Student: An arginine sits in a helix on one face of our target, the phosphocarrier protein HPr, and we have a 92-residue minibinder to pair with it.

The target is: MSTRTTTIAAASGLHARPAAMFVQAASKSGLAVTIGRPGETPVDARSILSVMGLGAKFGETVELSAEGDNADEVLDTLVANLQTDPEA

The starting binder is: SLSAADIDRVAFAFAQFLDDDGGEEPVAVEVGGKRYVFELENLAATFREIFADDMSDEQFAKLEKAIRGIKDDEAARDRSLLILYKIEKANQ

Predicted starting complex, target first:
Amino acid sequence: MSTRTTTIAAASGLHARPAAMFVQAASKSGLAVTIGRPGETPVDARSILSVMGLGAKFGETVELSAEGDNADEVLDTLVANLQTDPEA
Amino acid sequence: SLSAADIDRVAFAFAQFLDDDGGEEPVAVEVGGKRYVFELENLAATFREIFADDMSDEQFAKLEKAIRGIKDDEAARDRSLLILYKIEKANQ
């Protein structure tokens, strides 16, 4: 299992459009990626409604996890996605 | 009734529809073997058709209220999607 922590760069938080872009990237990875606040039960990163239900705000810390041979590369891609503000 | 995956797919298509400046371009979604198209003028009716067996009259009223503001109010867009989240959880 690989993990990464990062902060949400989208100024309005992880809502509709930033969430959709993140979920699309996670879905394309082919891995069962999870996202959550550190120390809390994570949610399925491939579900737009679960990600929006998380309600992560601008600057908030989240933890990503995945398993698989390419997990580190997938997580690095998703971290880069979350560190980009698609609304800027 | 819709599966959790079906509800999530509908929500994703709706989020894409909202991202295009509140419905500049129609977005289609296929659920339950049937095709639906999101358009501003028929949005509430489309949701009622998709969720006929999965949404109470009270939930439809809340969704319709949120939909009335989606063009001018980002929070209304988020409330609309969060109503779908609650329906997904209730259907689990």

How are substitutions judged?

Tutor: Each effect comes from comparing predicted interfaces, so structures and outcomes alike are computed, not measured. Every step modifies the running best.

Student: What consequence does D8S+E74R in the binder have for binding?

Tutor: Predicted binding becomes weaker, so the start stays. These positions lie in binder helices 1 and 4, but neither design is placed reliably on the target, so contacts offer no explanation.

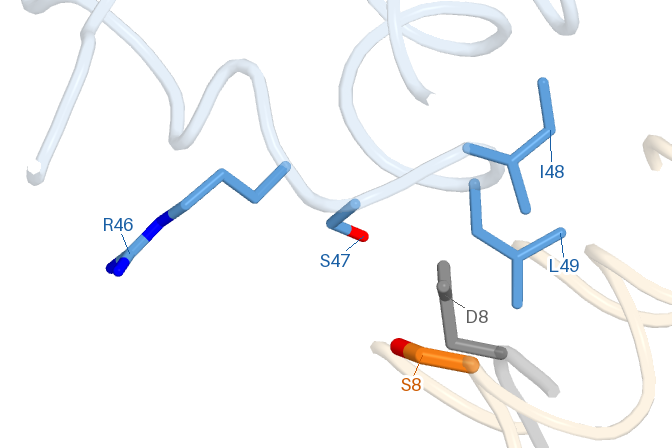
D8S is shown with target R46, S47, I48 and L49, the old side chain gray, the new one orange and target residues blue. Throughout, dashed lines are the polar contacts of just the one model drawn; the discussion ignores those that don't recur across predictions.

Student: Is the E74T+L82V+Y85D variant worse at binding than the running best?

Tutor: Yes, it is predicted to be worse. All three sit in helix 4, and with the docking still uncertain, the cause is unclear.

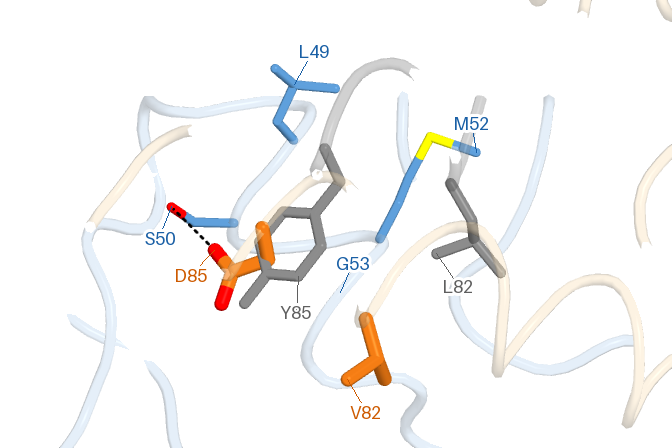
Y85D and L82V appear with target L49, S50, M52 and G53.

Student: What does L84Y do to affinity?

Tutor: It reduces predicted affinity. This helix 4 substitution also leaves no dependable interface to interpret, and we keep the start.

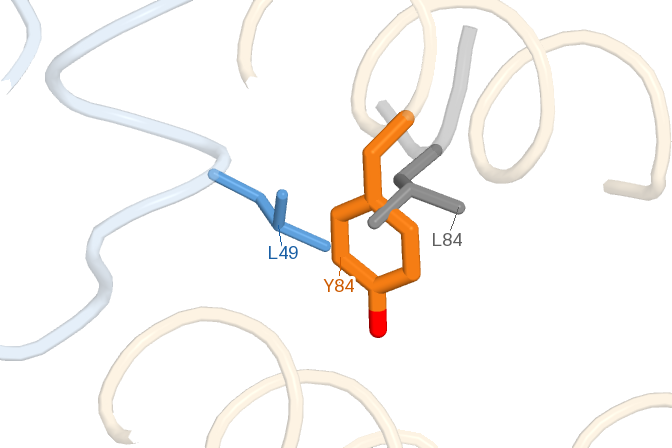
L84Y is shown with target L49.

Student: How does D19F+D20E affect binding?

Tutor: Predicted binding becomes far stronger, making this the running best. The binder now settles into a defined position, with F19 in helix 1 against target A16, R17 and A20, while E20 just grazes target Q24. Two alanines and an arginine's hydrocarbon stem plausibly suit a ring better than a carboxylate, though this step cannot separate the two substitutions.

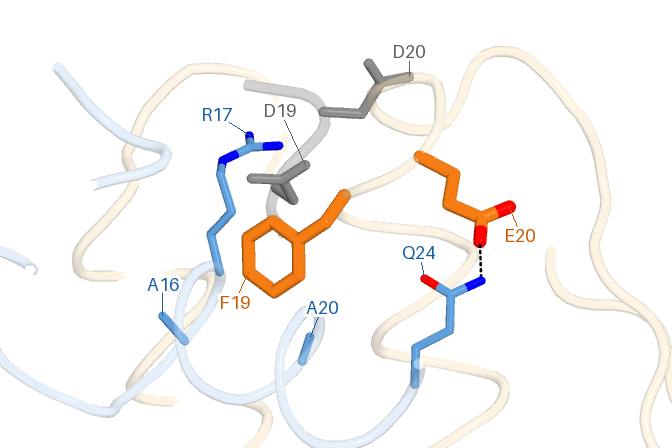
D19F+D20E appears with target A16, R17, A20 and Q24.

Student: Is D78K worse than that running best?

Tutor: Yes, far worse in the prediction. D78, in binder helix 4, rests against target H15 and A16, hydrogen bonding to the histidine and the alanine's backbone. Lysine keeps only the H15 packing and may be too long or unsuitably charged. Elsewhere, binder F12 gains target I48, while F19 loses target A20.

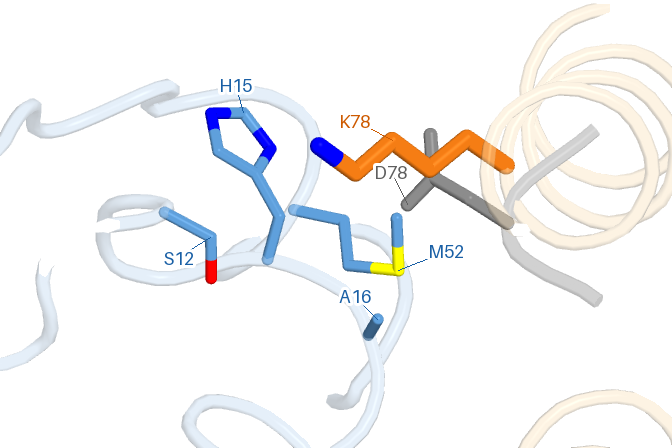
D78K is shown with target H15, A16 and M52.

Student: What happens to affinity with D8E?

Tutor: Computed affinity falls. Binder D8 hydrogen bonds to target S47 and the backbone of I48 and L49. Glutamate keeps the first two bonds but merely leans on L49, and binder F12 trades target Q24 for S27. The extra methylene probably puts the carboxylate out of register with the backbone amides.

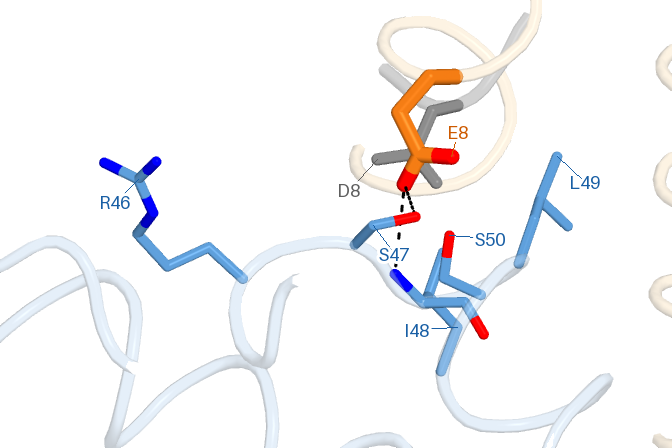
D8E appears with target S47, I48 and L49.

Student: What consequence does D78I have?

Tutor: Binding is expected to become far weaker. Isoleucine's side chain cannot make the aspartate's hydrogen bonds to target H15 and A16, and its branching may fit poorly. The binder's placement becomes uncertain, so that remains an inference.

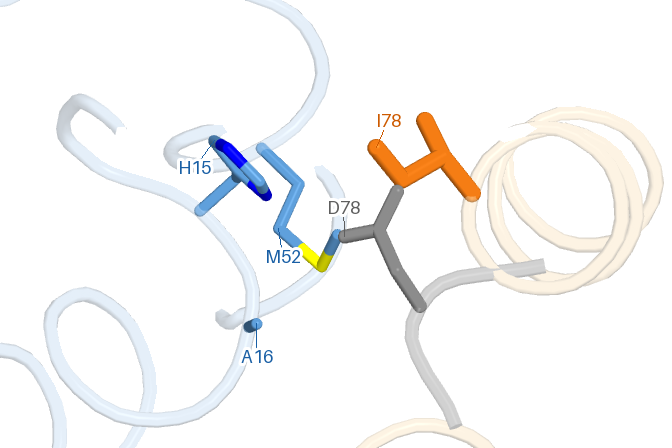
D78I is shown with target H15, A16 and M52.

Student: Does D8Y bind worse than the running best?

Tutor: Yes, it is predicted to be far worse, with no trustworthy docking. A bulky phenol presumably cannot replace the compact carboxylate beside target S47 and the neighbouring backbone.

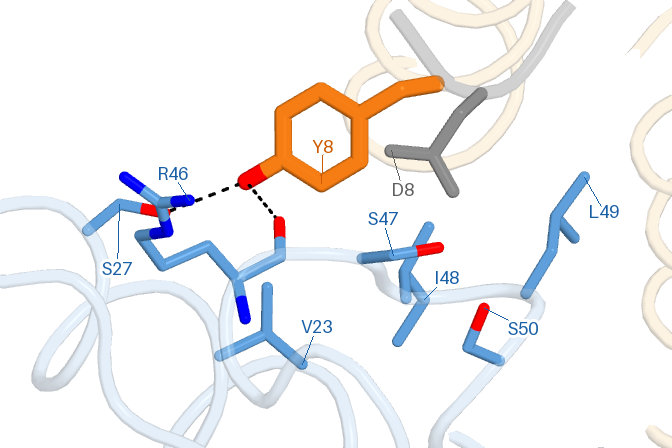
D8Y appears with target R46, S47, I48 and L49.

Student: What does D8L+F19H do to affinity?

Tutor: It sharply reduces modelled affinity, and the complex becomes ill defined. Leucine cannot hydrogen bond to target S47, and histidine offers a more polar ring where F19 meets target A16, R17 and A20. Either or both could be responsible.

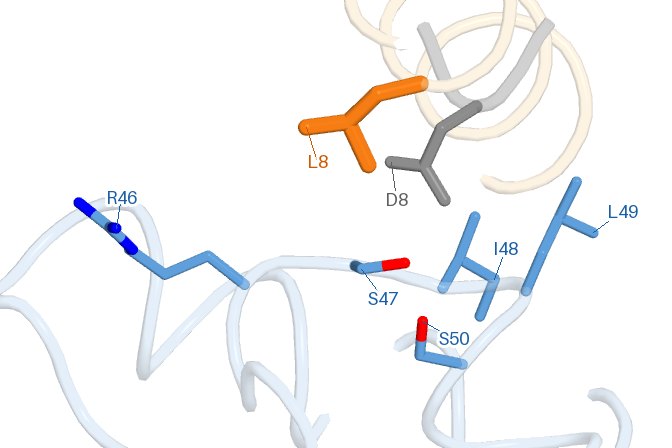
D8L is shown with target S47, I48 and L49, the variant overlaid on the earlier design's pose.

Student: How does binding respond to D8H+F12H+Q16T?

Tutor: It becomes far weaker in the prediction, with all three helix 1 positions loosening. H8 loses the hydrogen bonds and only brushes target S47. H12 exchanges firm contact with target V23 and Q24 for glancing ones, and T16 loses a faint touch on Q24. The blame cannot be divided.

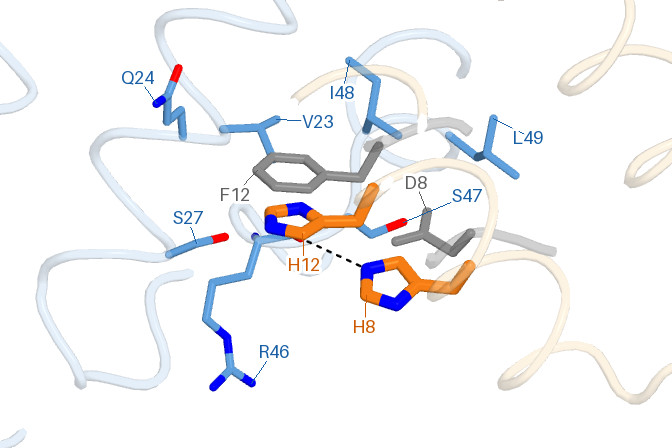
D8H and F12H appear with target V23, Q24, S27, S47 and I48.

Student: Is F19L worse at binding than the running best?

Tutor: Yes, it is computed to be far worse. Leucine keeps target A20 and reaches M21, but lets go of A16 and R17. Because it is tested alone, this suggests that hydrophobicity is insufficient here and the broad, flat ring matters.

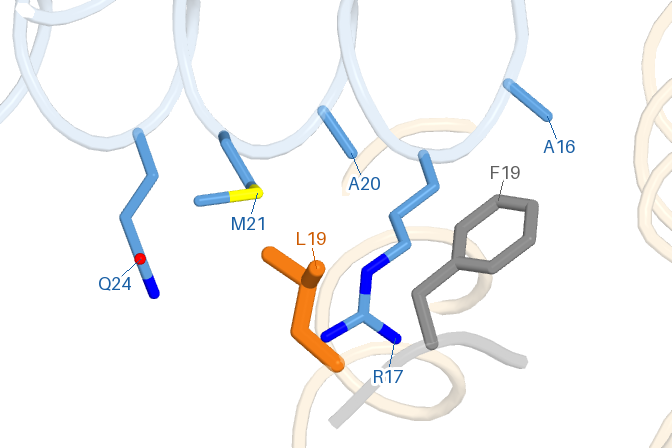
F19L is shown with target A16, R17, A20 and M21.

Student: What does D78H+L81V do to affinity?

Tutor: Predicted affinity drops steeply, and no reliable arrangement remains. The pair removes the aspartate bonded to target H15 and shortens the helix 4 leucine lying against target M52. Crowding at one position and lost reach at the other are both possible.

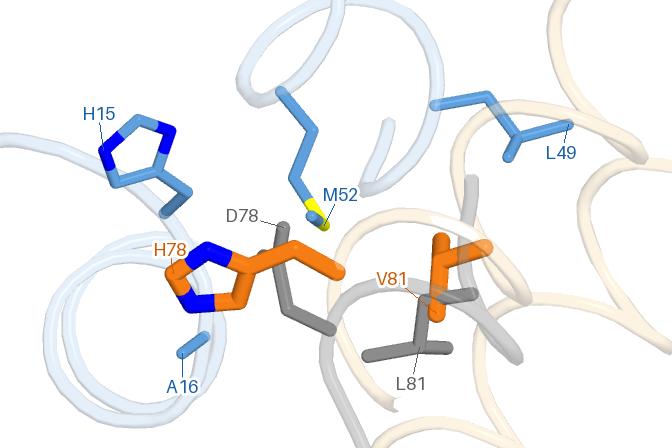
D78H+L81V appears with target H15, A16, L49 and M52.

Student: What consequence does D8F+L84M have?

Tutor: Modelled binding becomes far weaker, again without a settled placement. Binder L84 only skims target L49, whereas D8 supplies hydrogen bonds that phenylalanine cannot. Given D8Y, position 8 is the likelier cause, but it is not isolated here.

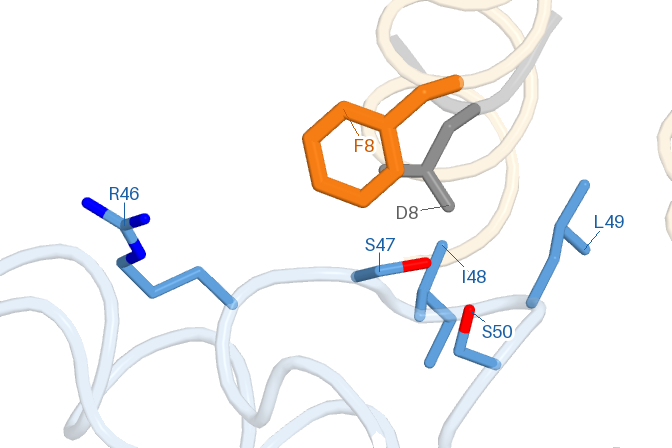
D8F is shown with target S47, I48 and L49, the variant overlaid on the earlier design's pose.

Student: Is the D78S variant worse than the running best?

Tutor: No, it is predicted to be better, and it joins D19F+D20E in the running best. Serine gives up the hydrogen bonds to target H15 and A16 and only lightly meets A16, while binder F12 adds contact with target S27. Those contacts do not readily explain the gain. Since lysine and isoleucine fare badly, the spot may favor a small polar residue, with serine avoiding the cost of partly burying a charge.

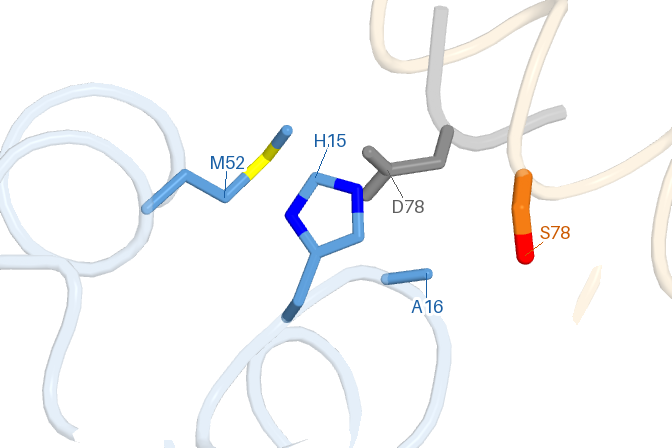
D78S appears with target H15, A16 and M52.

Student: What does G22N+Y85V do to affinity?

Tutor: It lowers computed affinity, so the running best stands. Binder loop residue G22 has no lasting target contact, whereas N22 hydrogen bonds to target R17. In helix 4, V85 keeps target L49 and swaps G53 for M52, and binder I7 also gains L49. These look like useful contacts, so they leave the decline unexplained.

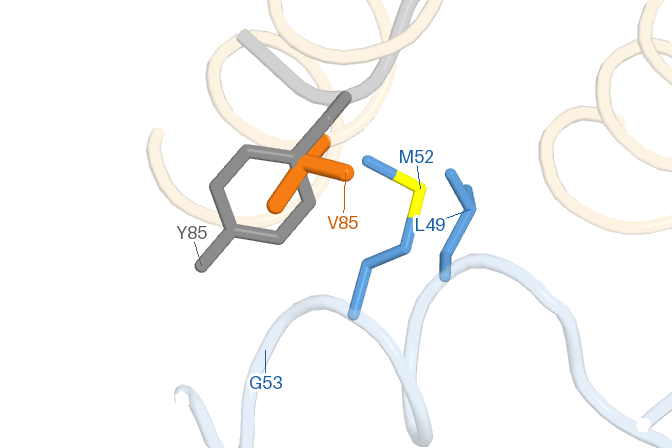
Y85V is shown with target L49, M52 and G53.

Student: How does F12S affect binding?

Tutor: Predicted binding becomes far weaker. Binder F12 covers target V23, Q24 and S27, whereas serine only grazes target R46 and I48. Binder D8 also loses its bond to the target's L49 backbone, so the ring may both bury surface and steady helix 1.

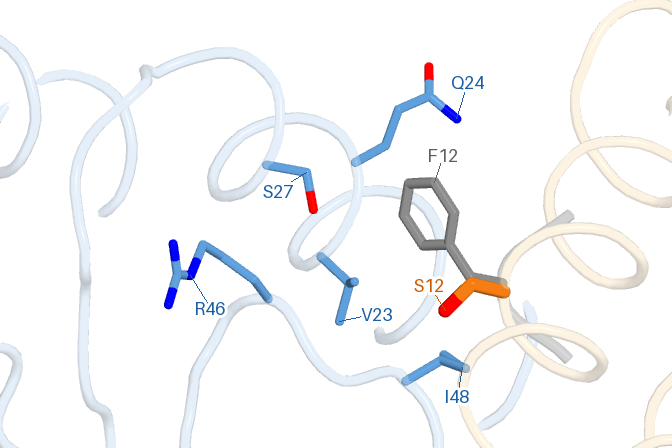
F12S appears with target V23, Q24, S27, R46 and I48.

Student: Is G22N+Y85V+E88A worse at binding than the running best?

Tutor: No, it is predicted to be better, and all three are kept. N22 again bonds to target R17, and V85 lies against target L49 and M52. In helix 4, A88 touches L49 as the glutamate does. Binder L81 gains target A16, while binder A11 loses L49.

Since G22N+Y85V alone is unfavorable, E88A makes the difference in this combination. Perhaps a methyl group suits the target's leucine better than a charged side chain does, although E88A is never tested by itself.

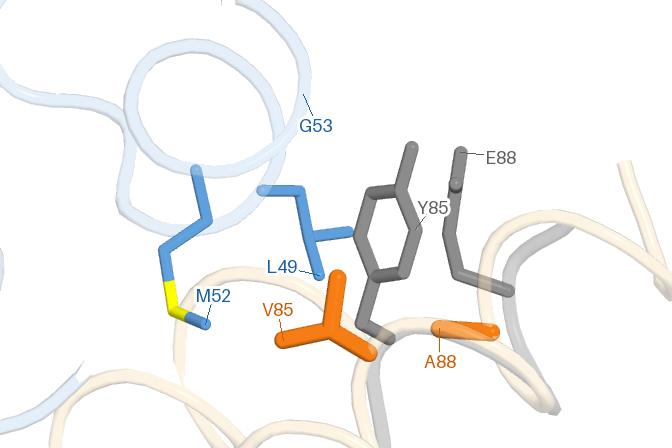
Y85V and E88A are shown with target L49, M52 and G53.

Student: Which design is best overall?

Tutor: The one carrying D19F+D20E+G22N+D78S+Y85V+E88A. It is predicted to bind far better than the start, with a confidently modelled interface.

Its sequence is: SLSAADIDRVAFAFAQFLFEDNGEEPVAVEVGGKRYVFELENLAATFREIFADDMSDEQFAKLEKAIRGIKDDEAARSRSLLILVKIAKANQ

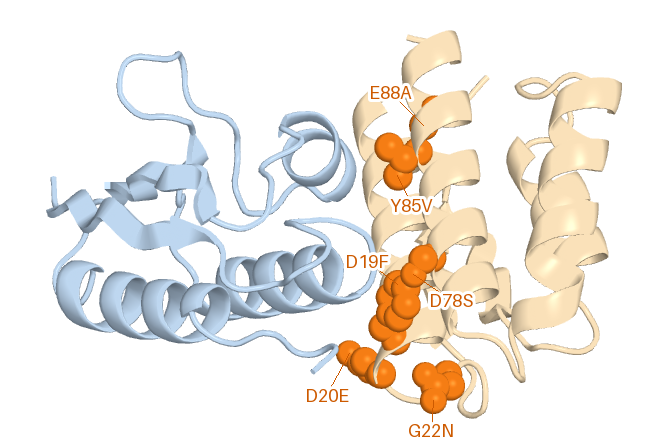
The whole final complex shows the target in pale blue and the binder in pale orange, with side chains that differ from the start as orange spheres.

Student: So what does this target want from a binder?

Tutor: On binder helix 1, the predictions favor a short carboxylate and two aromatic rings. D8 hydrogen bonds to target S47 and the L49 backbone, F12 covers target V23, Q24, S27 and I48, and F19 lies on target A16 and R17, its backbone also bonding to that arginine.

On helix 4, they favor a small serine at 78 and a nonpolar face, with L81 against target A16 and M52, V85 against L49 and M52, and A88 against L49. Valine at 85 and asparagine at 22 have support only alongside A88.

Polar contacts surround these, though none is shown to help alone: binder E20 bonds to target Q24, while binder N22 and E74 engage target R17 through a hydrogen bond and a salt bridge. Like charges remain close, with binder E74 near target E87 and binder R77 near target R17.

The predictions argue against lengthening or replacing the aspartate at 8, trading either ring for a smaller side chain, and putting a bulky residue at 78.